Q: What chemistry lets an antibody hold a helical surface where acids, bases and greasy side chains sit close together?

A: It has to answer each charge with its opposite and still cover the nonpolar patches between them. The target here is an HTH araC/xylS-type domain-containing protein from a Bacteroidota bacterium, in a family best known for DNA-binding regulators of transcription. The binder is an antibody Fv with a heavy chain (HC) and a light chain (LC). All structures and binding effects described here are computed, not measured, and only experiments could confirm them.

Target sequence: MKPSKHEHDLVLKAIIEHYTSTQFTAQRLAEIIGITEKRLNDICHTHFGKTPARLIQNYRIQRALEYHAEMGEENFNCILVGFDNHRRYVTALKKYRSTLKQ

Starting design: VH: QVQLVQSGAEVKKPGSSVKVSCKASGGNFRNLIISWVRQAPGQGLEWMGGIIRAYGTPNYAQKFQGRVTITADESTSTAYMELSSLRSEDTAVYYCARLSLIRGGALDIWGQGTMVTVSS VL: DIQMTQSPSTLSASVGDRVTITCRASRDIDFKLAWYQQKPGKAPKLLIYLAFKLQSGVPSRFSGSGSGTEFTLTISSLQPDDFATYYCQQSDPNLHVTFGGGTKVEIK

The two are predicted to dock like this:
Amino acid sequence: MKPSKHEHDLVLKAIIEHYTSTQFTAQRLAEIIGITEKRLNDICHTHFGKTPARLIQNYRIQRALEYHAEMGEENFNCILVGFDNHRRYVTALKKYRSTLKQ
Amino acid sequence: QVQLVQSGAEVKKPGSSVKVSCKASGGNFRNLIISWVRQAPGQGLEWMGGIIRAYGTPNYAQKFQGRVTITADESTSTAYMELSSLRSEDTAVYYCARLSLIRGGALDIWGQGTMVTVSS
Amino acid sequence: DIQMTQSPSTLSASVGDRVTITCRASRDIDFKLAWYQQKPGKAPKLLIYLAFKLQSGVPSRFSGSGSGTEFTLTISSLQPDDFATYYCQQSDPNLHVTFGGGTKVEIK
Repeated sequence: MKPSKHEHDLVLKAIIEHYTSTQFTAQRLAEIIGITEKRLNDICHTHFGKTPARLIQNYRIQRALEYHAEMGEENFNCILVGFDNHRRYVTALKKYRSTLKQ
Repeated sequence: QVQLVQSGAEVKKPGSSVKVSCKASGGNFRNLIISWVRQAPGQGLEWMGGIIRAYGTPNYAQKFQGRVTITADESTSTAYMELSSLRSEDTAVYYCARLSLIRGGALDIWGQGTMVTVSS
Repeated sequence: DIQMTQSPSTLSASVGDRVTITCRASRDIDFKLAWYQQKPGKAPKLLIYLAFKLQSGVPSRFSGSGSGTEFTLTISSLQPDDFATYYCQQSDPNLHVTFGGGTKVEIK
């Protein structure tokens, strides 16, 4: 069954609501909205062109860039956007930027 | 905490100009996105324009293009809105407000408002 | 530009009533919708951002819902302090701001 606009909005709403938790994973996202991980993969592929894990990671990075713009880089800590350590944040940022160049 | 304090009320004649100031305190002024919103008596809220962060590039509502000039002075942490060729229908309270990208473009901090009265 | 249509324009209610105000966007704005309360002589006050997130200091009787083009503000049990005018608002990616026409909530 092809994912609906309603399912797209449920996924996005759950990400907006929970992305700052370091415990928020693709598995947790599926649990929160009450669907299987397989169904979540289908929704994310169809509507976002990404895996659920990648979508969450990209959302966190986009919010980090907004925090930098709003509060300045010196006041930012990656835990604010759900990364539990700096190295994971830097790796994710590099990956995000590399996809923009394509 | 960011606070926005505006200049005082003004009485102007038709055809003249008004320049309203909006002084920011707290936070980093360079990073603020300041929007200007007016409200005529008994009417709704009307966006006029704003300054986009980083480069200070103003953006204007089409209705006001050509009459409004929005600027910022980083050294005094003050944004300005100047409206020229004033008419009686420009009588309104003029607000500055911070646009928050983290809050999805909501205006989360507002100045107290500046009453501008245009009369002969 | 995106048009924001707000309804009703005026609403009469009693203390304790559940109040619902609606806002429709002319294009899909995902969740980028804010709600404001304004009392006479005062600047607007942000209540809800990102369609459903409660601004700090706002009472929990206020809630927001919706996505895409249809949005609602709900006051679960109207209080005397809630008689005011309410506005919805969006900012597009170019940071052009559009407000709804407002809903005045009056005592019945």

Residues are numbered sequentially along each chain. Binder residues carry the label HC or LC; the others belong to the target. The LC faces a helical stretch with Lys5, Asp9, Leu12, Lys13, Ile16 and Glu17. The HC faces another, with Arg63, Glu66, Tyr67, Ala69 and Glu70, which leads into a loop at Gly72.

Q: The first design combines HC Asn31→Arg in CDR-H1, HC Arg53→Ile in CDR-H2, LC Phe31→Tyr in CDR-L1 and LC Leu95→Tyr in CDR-L3. Does the set improve binding?

A: No, it is expected to hurt badly. HC Asn31 rests against Ala69 and Glu70, HC Arg53 only grazes Ala69, LC Phe31 covers Asp9, Leu12, Lys13 and Ile16, and LC Leu95 has no steady contact. With all four changed, the model no longer places the binder with confidence, so no new contacts can be read and no single mutation can be blamed.

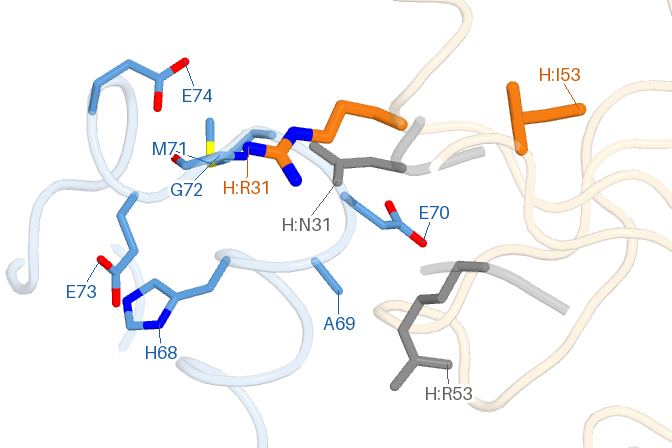
HC Asn31→Arg and HC Arg53→Ile near target residues Ala69, Glu70 and Gly72, with old side chains gray, new ones orange and the target's residues blue. Each close-up shows one of several predicted models, with close polar atoms joined by dashes; the discussion ignores those that don't recur across predictions.

Q: Now a single mutation from the unchanged starting design: LC Lys53→Phe, in CDR-L2. What does an aromatic ring do here?

A: It is expected to hurt badly, even though it gains contact. LC Lys53 barely reaches Ile16, while LC Phe53 lies against Ile16 and Glu17. Elsewhere, LC Asp30 loses its salt bridge with Lys5 and its contact with Leu12. The new ring may cost more at its neighbors than it earns.

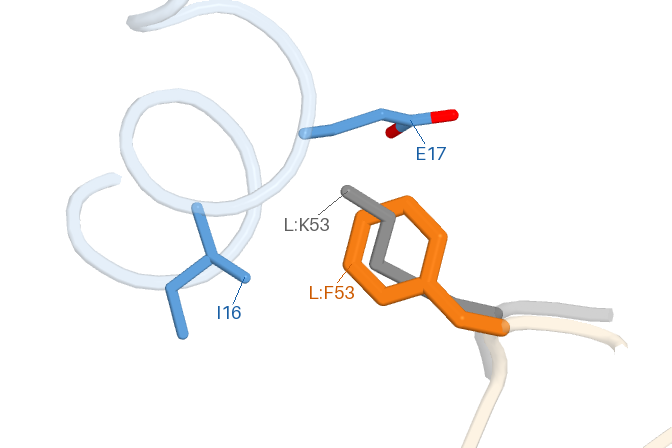
LC Lys53→Phe beside target residues Ile16 and Glu17.

Q: The next design changes only the neighboring CDR-L2 residue, LC Phe52→Leu. Is one greasy side chain as good as another?

A: Not here: the mutation is expected to hurt severely. LC Phe52 covers Lys13, Ile16 and Glu17, and with leucine the confident placement is lost. Leucine is nonpolar too, but it is smaller and has no aromatic ring, which probably leaves this patch less well covered.

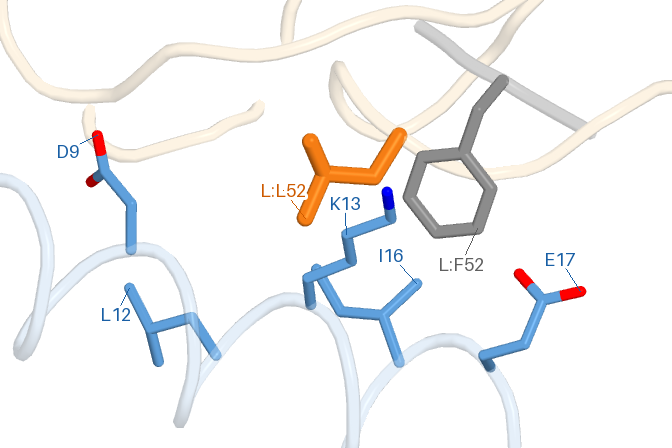
LC Phe52→Leu, with target residues Lys13, Ile16 and Glu17 among those drawn.

Q: What if HC Asn31→Tyr and HC Arg53→Ile are joined by LC Leu50→Val and LC Phe52→Lys, both in CDR-L2?

A: This design is expected to be far worse than the best design so far, still the starting one. It gives up the contacts of HC Asn31 with Ala69 and Glu70 and those of LC Phe52 with Lys13, Ile16 and Glu17; HC Arg53 and LC Leu50 contribute only light touches. No reliable arrangement replaces them. A charged lysine is a doubtful substitute for a ring over Ile16, but the mutations are not separated.

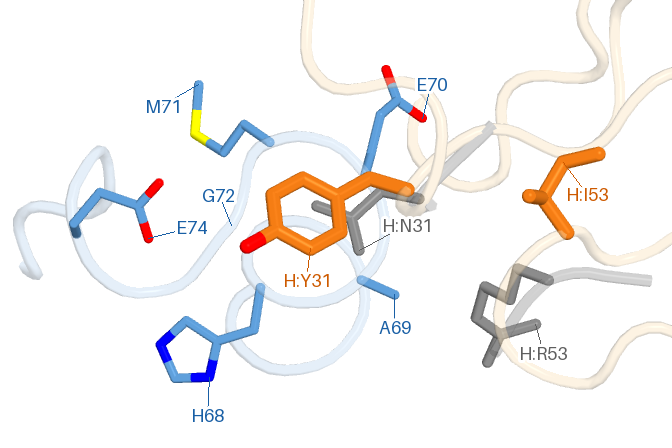
HC Asn31→Tyr and HC Arg53→Ile laid onto the earlier design's pose, near target residues Ala69, Glu70 and Gly72.

Q: Consider HC Arg53→Asp, HC Ser100→Pro in CDR-H3, LC Asp28→Asn in CDR-L1 and LC Phe52→Glu. Can the interface absorb them?

A: A large loss is expected. HC Ser100 hydrogen-bonds to Glu70, LC Asp28 forms a salt bridge with Lys5, LC Phe52 covers Lys13, Ile16 and Glu17, and HC Arg53 grazes Ala69. The changed binder has no dependable placement. Asparagine lacks the charge that pairs with Lys5, a likely part of the problem, though the mutations act together.

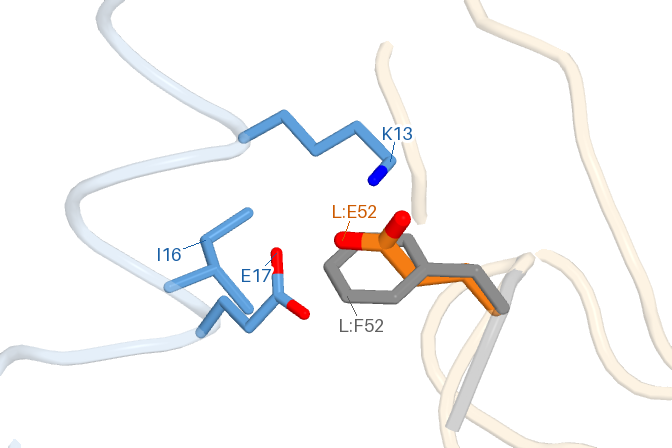
LC Phe52→Glu laid onto the earlier design's pose, beside target residues Lys13, Ile16 and Glu17.

Q: Another design takes HC Arg53→Tyr together with three CDR-H3 mutations: HC Ser100→Val, HC Ile102→Thr and HC Arg103→Leu. How does the heavy chain cope?

A: Badly; this set is also expected to hurt by a wide margin. HC Val100 merely skims Glu70, where serine hydrogen-bonds. HC Ile102 touches Glu66, Tyr67 and Glu70; HC Thr102 keeps Glu66 and bonds to Glu70 through both backbone and side chain. HC Leu103 loses arginine's salt bridge with Glu70, and HC Tyr53 finds no steady contact. HC Arg98 also loses its salt bridge with Glu70, as do LC Asp28 and LC Asp30 with Lys5, while LC Ser67 gains a hydrogen bond to Lys5. The lost charge pairs probably outweigh the gains.

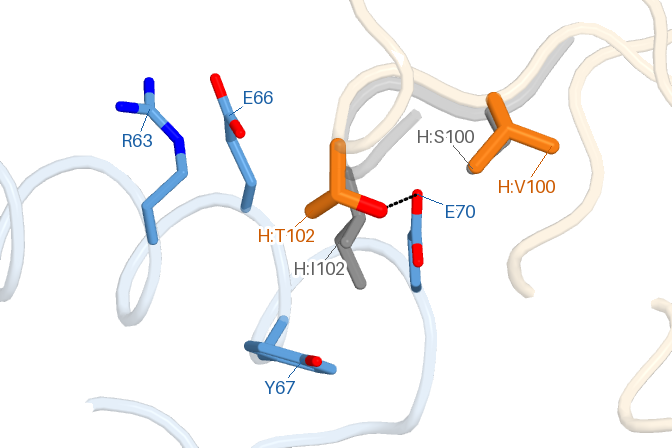
HC Ile102→Thr and HC Ser100→Val near target residues Glu66, Tyr67 and Glu70.

Q: What follows from HC Arg98→Tyr in CDR-H3, LC Asp28→Tyr and LC Phe31→Thr in CDR-L1, and LC Leu50→Val?

A: The design is expected to be much worse. HC Arg98 pairs with Glu70 and LC Asp28 with Lys5, and tyrosine carries neither charge. LC Phe31 spans Asp9, Leu12, Lys13 and Ile16, while LC Leu50 just touches Ile16. The model finds no trustworthy pose, which fits the loss of both charge and greasy cover.

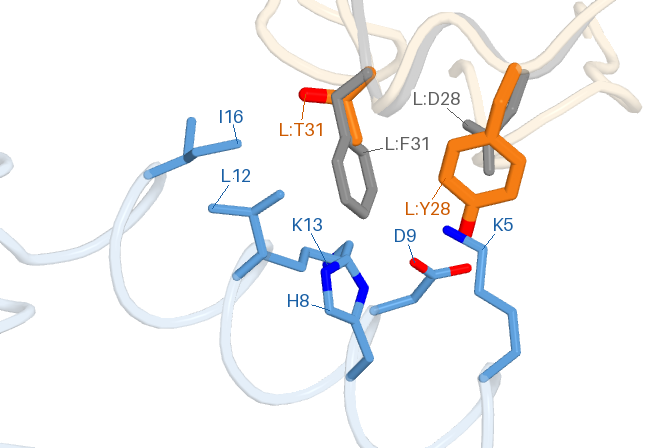
LC Phe31→Thr and LC Asp28→Tyr laid onto the earlier design's pose, with target residues Lys5, Leu12 and Ile16 among those drawn.

Q: Would HC Arg103→Glu, LC Asp30→Thr, LC Phe31→His and LC Leu50→Val fare any differently?

A: They are expected to hurt just as seriously. HC Arg103 makes a salt bridge with Glu70; a glutamate there would set acid against acid. LC Asp30 pairs with Lys5 and touches Leu12, LC Phe31 covers Asp9, Leu12, Lys13 and Ile16, and LC Leu50 grazes Ile16. None of these contacts survives in a confident model, and the shares cannot be divided.

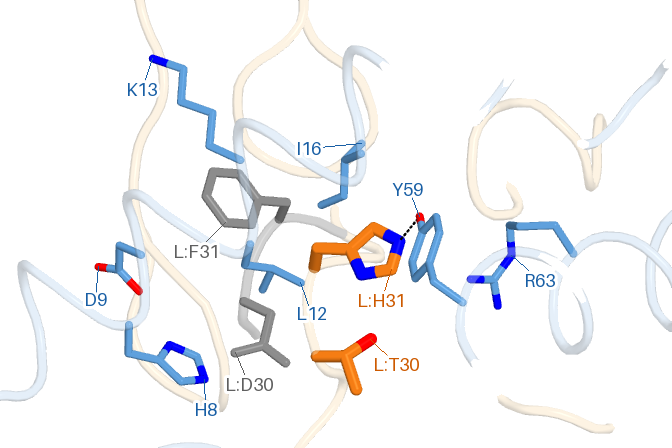
LC Phe31→His and LC Asp30→Thr, with target residues Asp9, Leu12, Lys13 and Ile16 among those drawn.

Q: Suppose CDR-H3 takes HC Ser100→Arg, HC Leu101→Asn and HC Arg103→Asn, while CDR-L1 takes LC Phe31→Asp. Is that a better match?

A: It is expected to be a far weaker one. HC Ser100 hydrogen-bonds to Glu70, HC Leu101 touches Glu66 and bonds to Glu70 through its backbone, and HC Arg103 pairs with Glu70. LC Phe31 covers Asp9, Leu12, Lys13 and Ile16, a largely greasy role that a small acid is unlikely to fill. The binder's placement becomes uncertain.

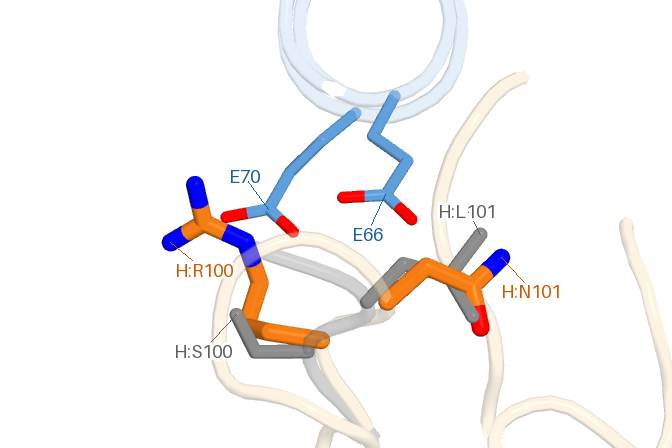
HC Leu101→Asn and HC Ser100→Arg laid onto the earlier design's pose, beside target residues Glu66 and Glu70.

Q: The next set is HC Asn31→Leu, HC Arg53→Ser, HC Ile102→His and LC Phe52→Asp. What should we expect?

A: Again, much weaker binding is expected. HC Asn31 meets Ala69 and Glu70, HC Arg53 brushes Ala69, HC Ile102 touches Glu66, Tyr67 and Glu70, and LC Phe52 covers Lys13, Ile16 and Glu17. Aspartate in place of that ring removes nonpolar cover, a plausible contributor, but the lost pose belongs to the whole set.

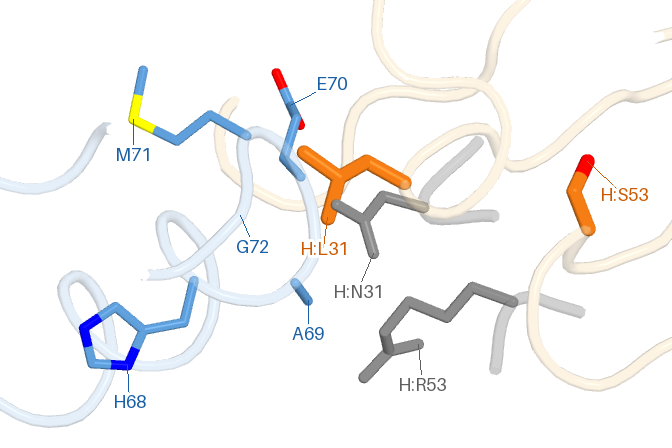
HC Asn31→Leu and HC Arg53→Ser laid onto the earlier design's pose, near target residues Ala69, Glu70 and Gly72.

Q: Back to one mutation in CDR-L2: LC Lys53→Tyr. Does a ring with a polar hydroxyl suit this position?

A: It does not appear to; a large loss is expected. LC Lys53 has only a slight touch on Ile16, yet replacing it leaves the model without a confident arrangement. With phenylalanine also expected to hurt here, a bulky aromatic seems a poor fit.

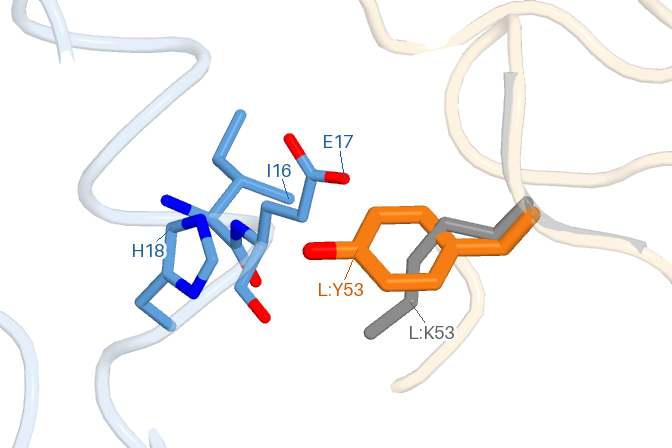
LC Lys53→Tyr laid onto the earlier design's pose, beside target residues Ile16 and Glu17.

Q: Three CDR-H3 mutations, HC Arg98→His, HC Ser100→Gly and HC Leu101→Phe, now come with LC Phe31→Trp. Does the added aromatic bulk pay?

A: The combination is expected to hurt strongly. HC Arg98 pairs with Glu70, HC Ser100 hydrogen-bonds to it, and HC Leu101 bonds to it through the backbone while touching Glu66. LC Phe31 covers Asp9, Leu12, Lys13 and Ile16. Glycine has no side chain to replace serine's bond, but the failed placement cannot be pinned on one mutation.

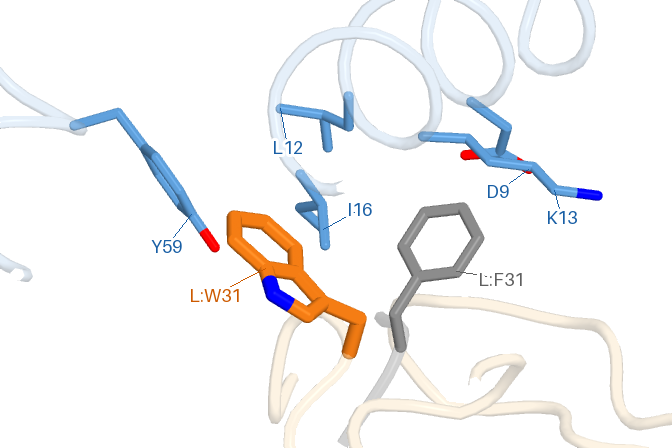
LC Phe31→Trp, with target residues Asp9, Leu12, Lys13 and Ile16 among those drawn.

Q: A single CDR-H3 mutation, HC Gly104→Arg, is made on the starting design. What can a long, positive side chain do here?

A: It is expected to help, and it becomes part of the best design so far. HC Gly104 has no steady contact, whereas HC Arg104 forms a salt bridge with Glu66. It also lies against Arg63, a like charge that the new pairing probably outweighs. HC Ile102 shifts from Glu66 to Met71 and gains a backbone hydrogen bond to Glu70.

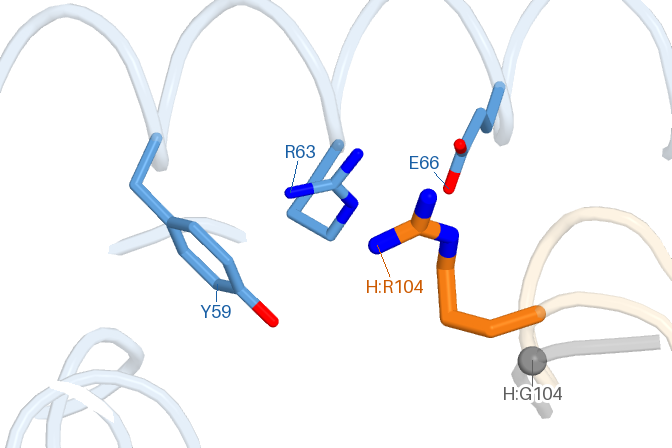
HC Gly104→Arg near target residues Tyr59, Arg63 and Glu66.

Q: Keeping HC Arg104, the next design adds HC Asn31→Arg, HC Arg103→Leu, LC Ile29→Leu in CDR-L1 and LC Pro93→Lys in CDR-L3. Do they build on it?

A: Yes, together they are expected to help, and all four are carried forward. HC Arg31 keeps Ala69 and Glu70 and extends to Met71 and Gly72, a wider reach that suits a longer side chain. HC Leu103 gives up the salt bridge with Glu70, and HC Ile102 loses Met71. The two LC positions have no steady contact before or after. Which mutation brings the gain is unresolved.

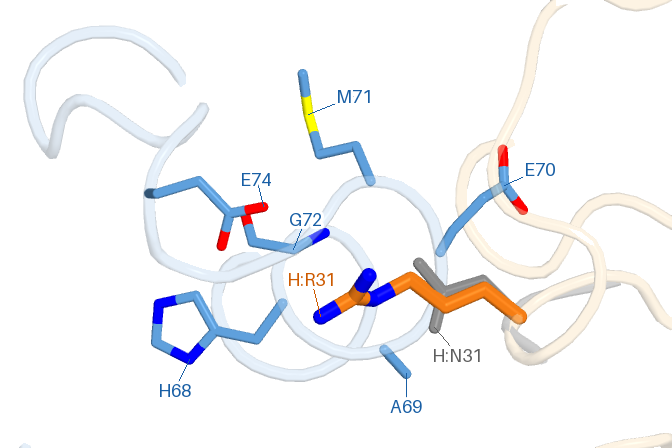
HC Asn31→Arg near target residues Ala69, Glu70, Met71 and Gly72.

Q: On this updated design, try HC Leu99→Arg and HC Ser100→Tyr in CDR-H3 with LC Phe31→Glu and LC Phe52→Trp. Is there more to gain?

A: Not from this set, which is expected to hurt badly. HC Leu99 only grazes Glu70, but HC Ser100 hydrogen-bonds to it. LC Phe31 covers Asp9, Leu12, Lys13 and Ile16, and LC Phe52 covers Lys13, Ile16 and Glu17. Glutamate at LC 31 probably sacrifices nonpolar cover, but the pose is lost with all four changed.

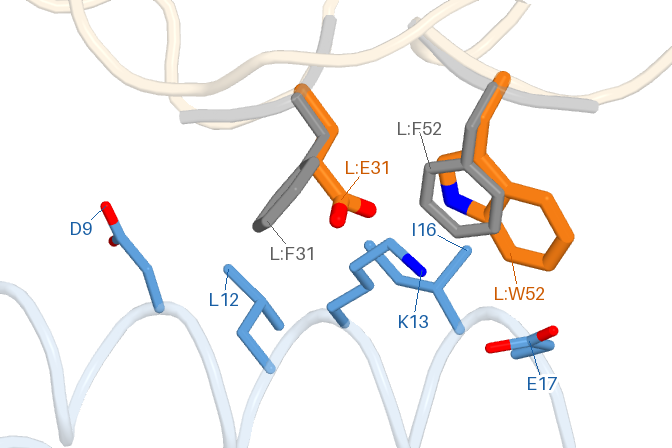
LC Phe31→Glu and LC Phe52→Trp laid onto the earlier design's pose, with target residues Lys13, Ile16 and Glu17 among those drawn.

Q: What about HC Ile102→Asn alone, in CDR-H3, where a polar side chain could bond to the target?

A: It is expected to hurt, though less drastically than many of the sets. HC Asn102 keeps isoleucine's contacts with Tyr67 and Glu70 and its backbone hydrogen bond to Glu70, and its side chain adds another bond to Glu70. The contacts therefore don't explain the loss; less nonpolar character is one possible reason.

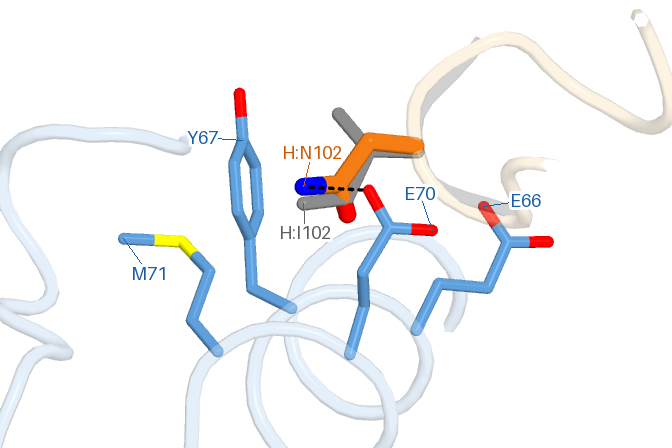
HC Ile102→Asn near target residues Glu66, Tyr67, Glu70 and Met71.

Q: Finally, HC Leu101→Phe is combined with LC Asp30→Pro, LC Phe31→Tyr and LC Leu50→Phe. Can larger rings make up for a lost acid?

A: A severe loss is expected. HC Phe101 keeps Glu66 and the backbone bond to Glu70 and adds Ala69, while LC Phe50 still touches Ile16. But LC Pro30 loses the salt bridge with Lys5 and the contact with Leu12, though it also removes an acid near Asp9. LC Tyr31 keeps only Leu12 and Ile16. HC Arg104 leaves Arg63, LC Asp28 loses Lys5, and LC Ser67 loses its hydrogen bond to Asp9. The weakened hold on Lys5 is a likely factor.

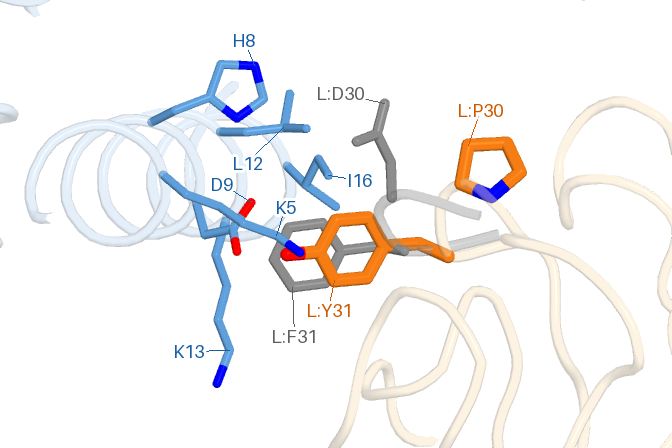
LC Phe31→Tyr and LC Asp30→Pro, with target residues Lys5, Asp9, Leu12 and Ile16 among those drawn.

Q: Which design stands at the end?

A: The one carrying HC Gly104→Arg, HC Asn31→Arg, HC Arg103→Leu, LC Ile29→Leu and LC Pro93→Lys. It is expected to bind better than the starting design.

Final design: VH: QVQLVQSGAEVKKPGSSVKVSCKASGGNFRRLIISWVRQAPGQGLEWMGGIIRAYGTPNYAQKFQGRVTITADESTSTAYMELSSLRSEDTAVYYCARLSLILRGALDIWGQGTMVTVSS VL: DIQMTQSPSTLSASVGDRVTITCRASRDLDFKLAWYQQKPGKAPKLLIYLAFKLQSGVPSRFSGSGSGTEFTLTISSLQPDDFATYYCQQSDKNLHVTFGGGTKVEIK

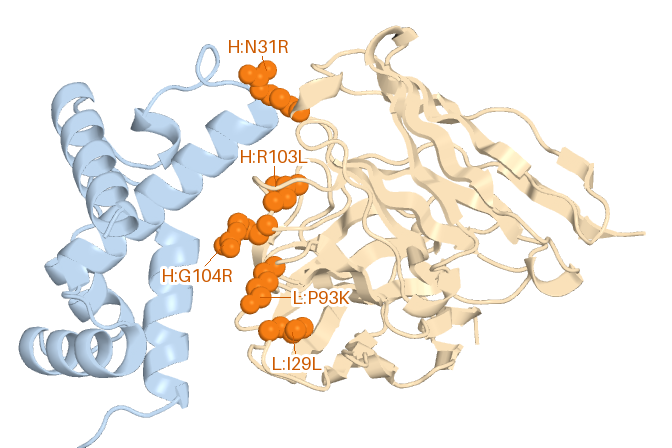
The whole final complex, with the target pale blue, the binder pale orange and the side chains that differ from the start shown as orange spheres.

Q: What, then, does this target want from a binder?

A: The predictions favor a heavy chain that brings positive charge to the acids and a light chain that combines acids with aromatic cover. The clearest gain is arginine at HC 104, paired with Glu66. Arginine at HC 31 fits the final design, but it failed in one set and succeeded in another, so its own value is open. HC Arg98 and HC Ser100 hold Glu70, and HC Leu101 adds backbone bonding there; every set that changes them does badly, though never in isolation. HC 103 tolerates leucine in the final design, despite the lost salt bridge. At HC 102, isoleucine is favored over asparagine, even when asparagine adds a hydrogen bond.

On the light chain, LC Asp28 and LC Asp30 answer Lys5, and LC Phe31 covers the ground from Asp9 to Ile16. Their replacements fail only in combinations, so the case for keeping them is suggestive. The case for LC Phe52 over leucine is more direct, since that mutation was made alone. LC Lys53, which hydrogen-bonds to the backbone of Ile16 in the final design, is best not exchanged for phenylalanine or tyrosine. The broader caution is to avoid trading matched charges or the LC Phe52 ring for a few extra contacts: a new touch on the target does not by itself predict better binding.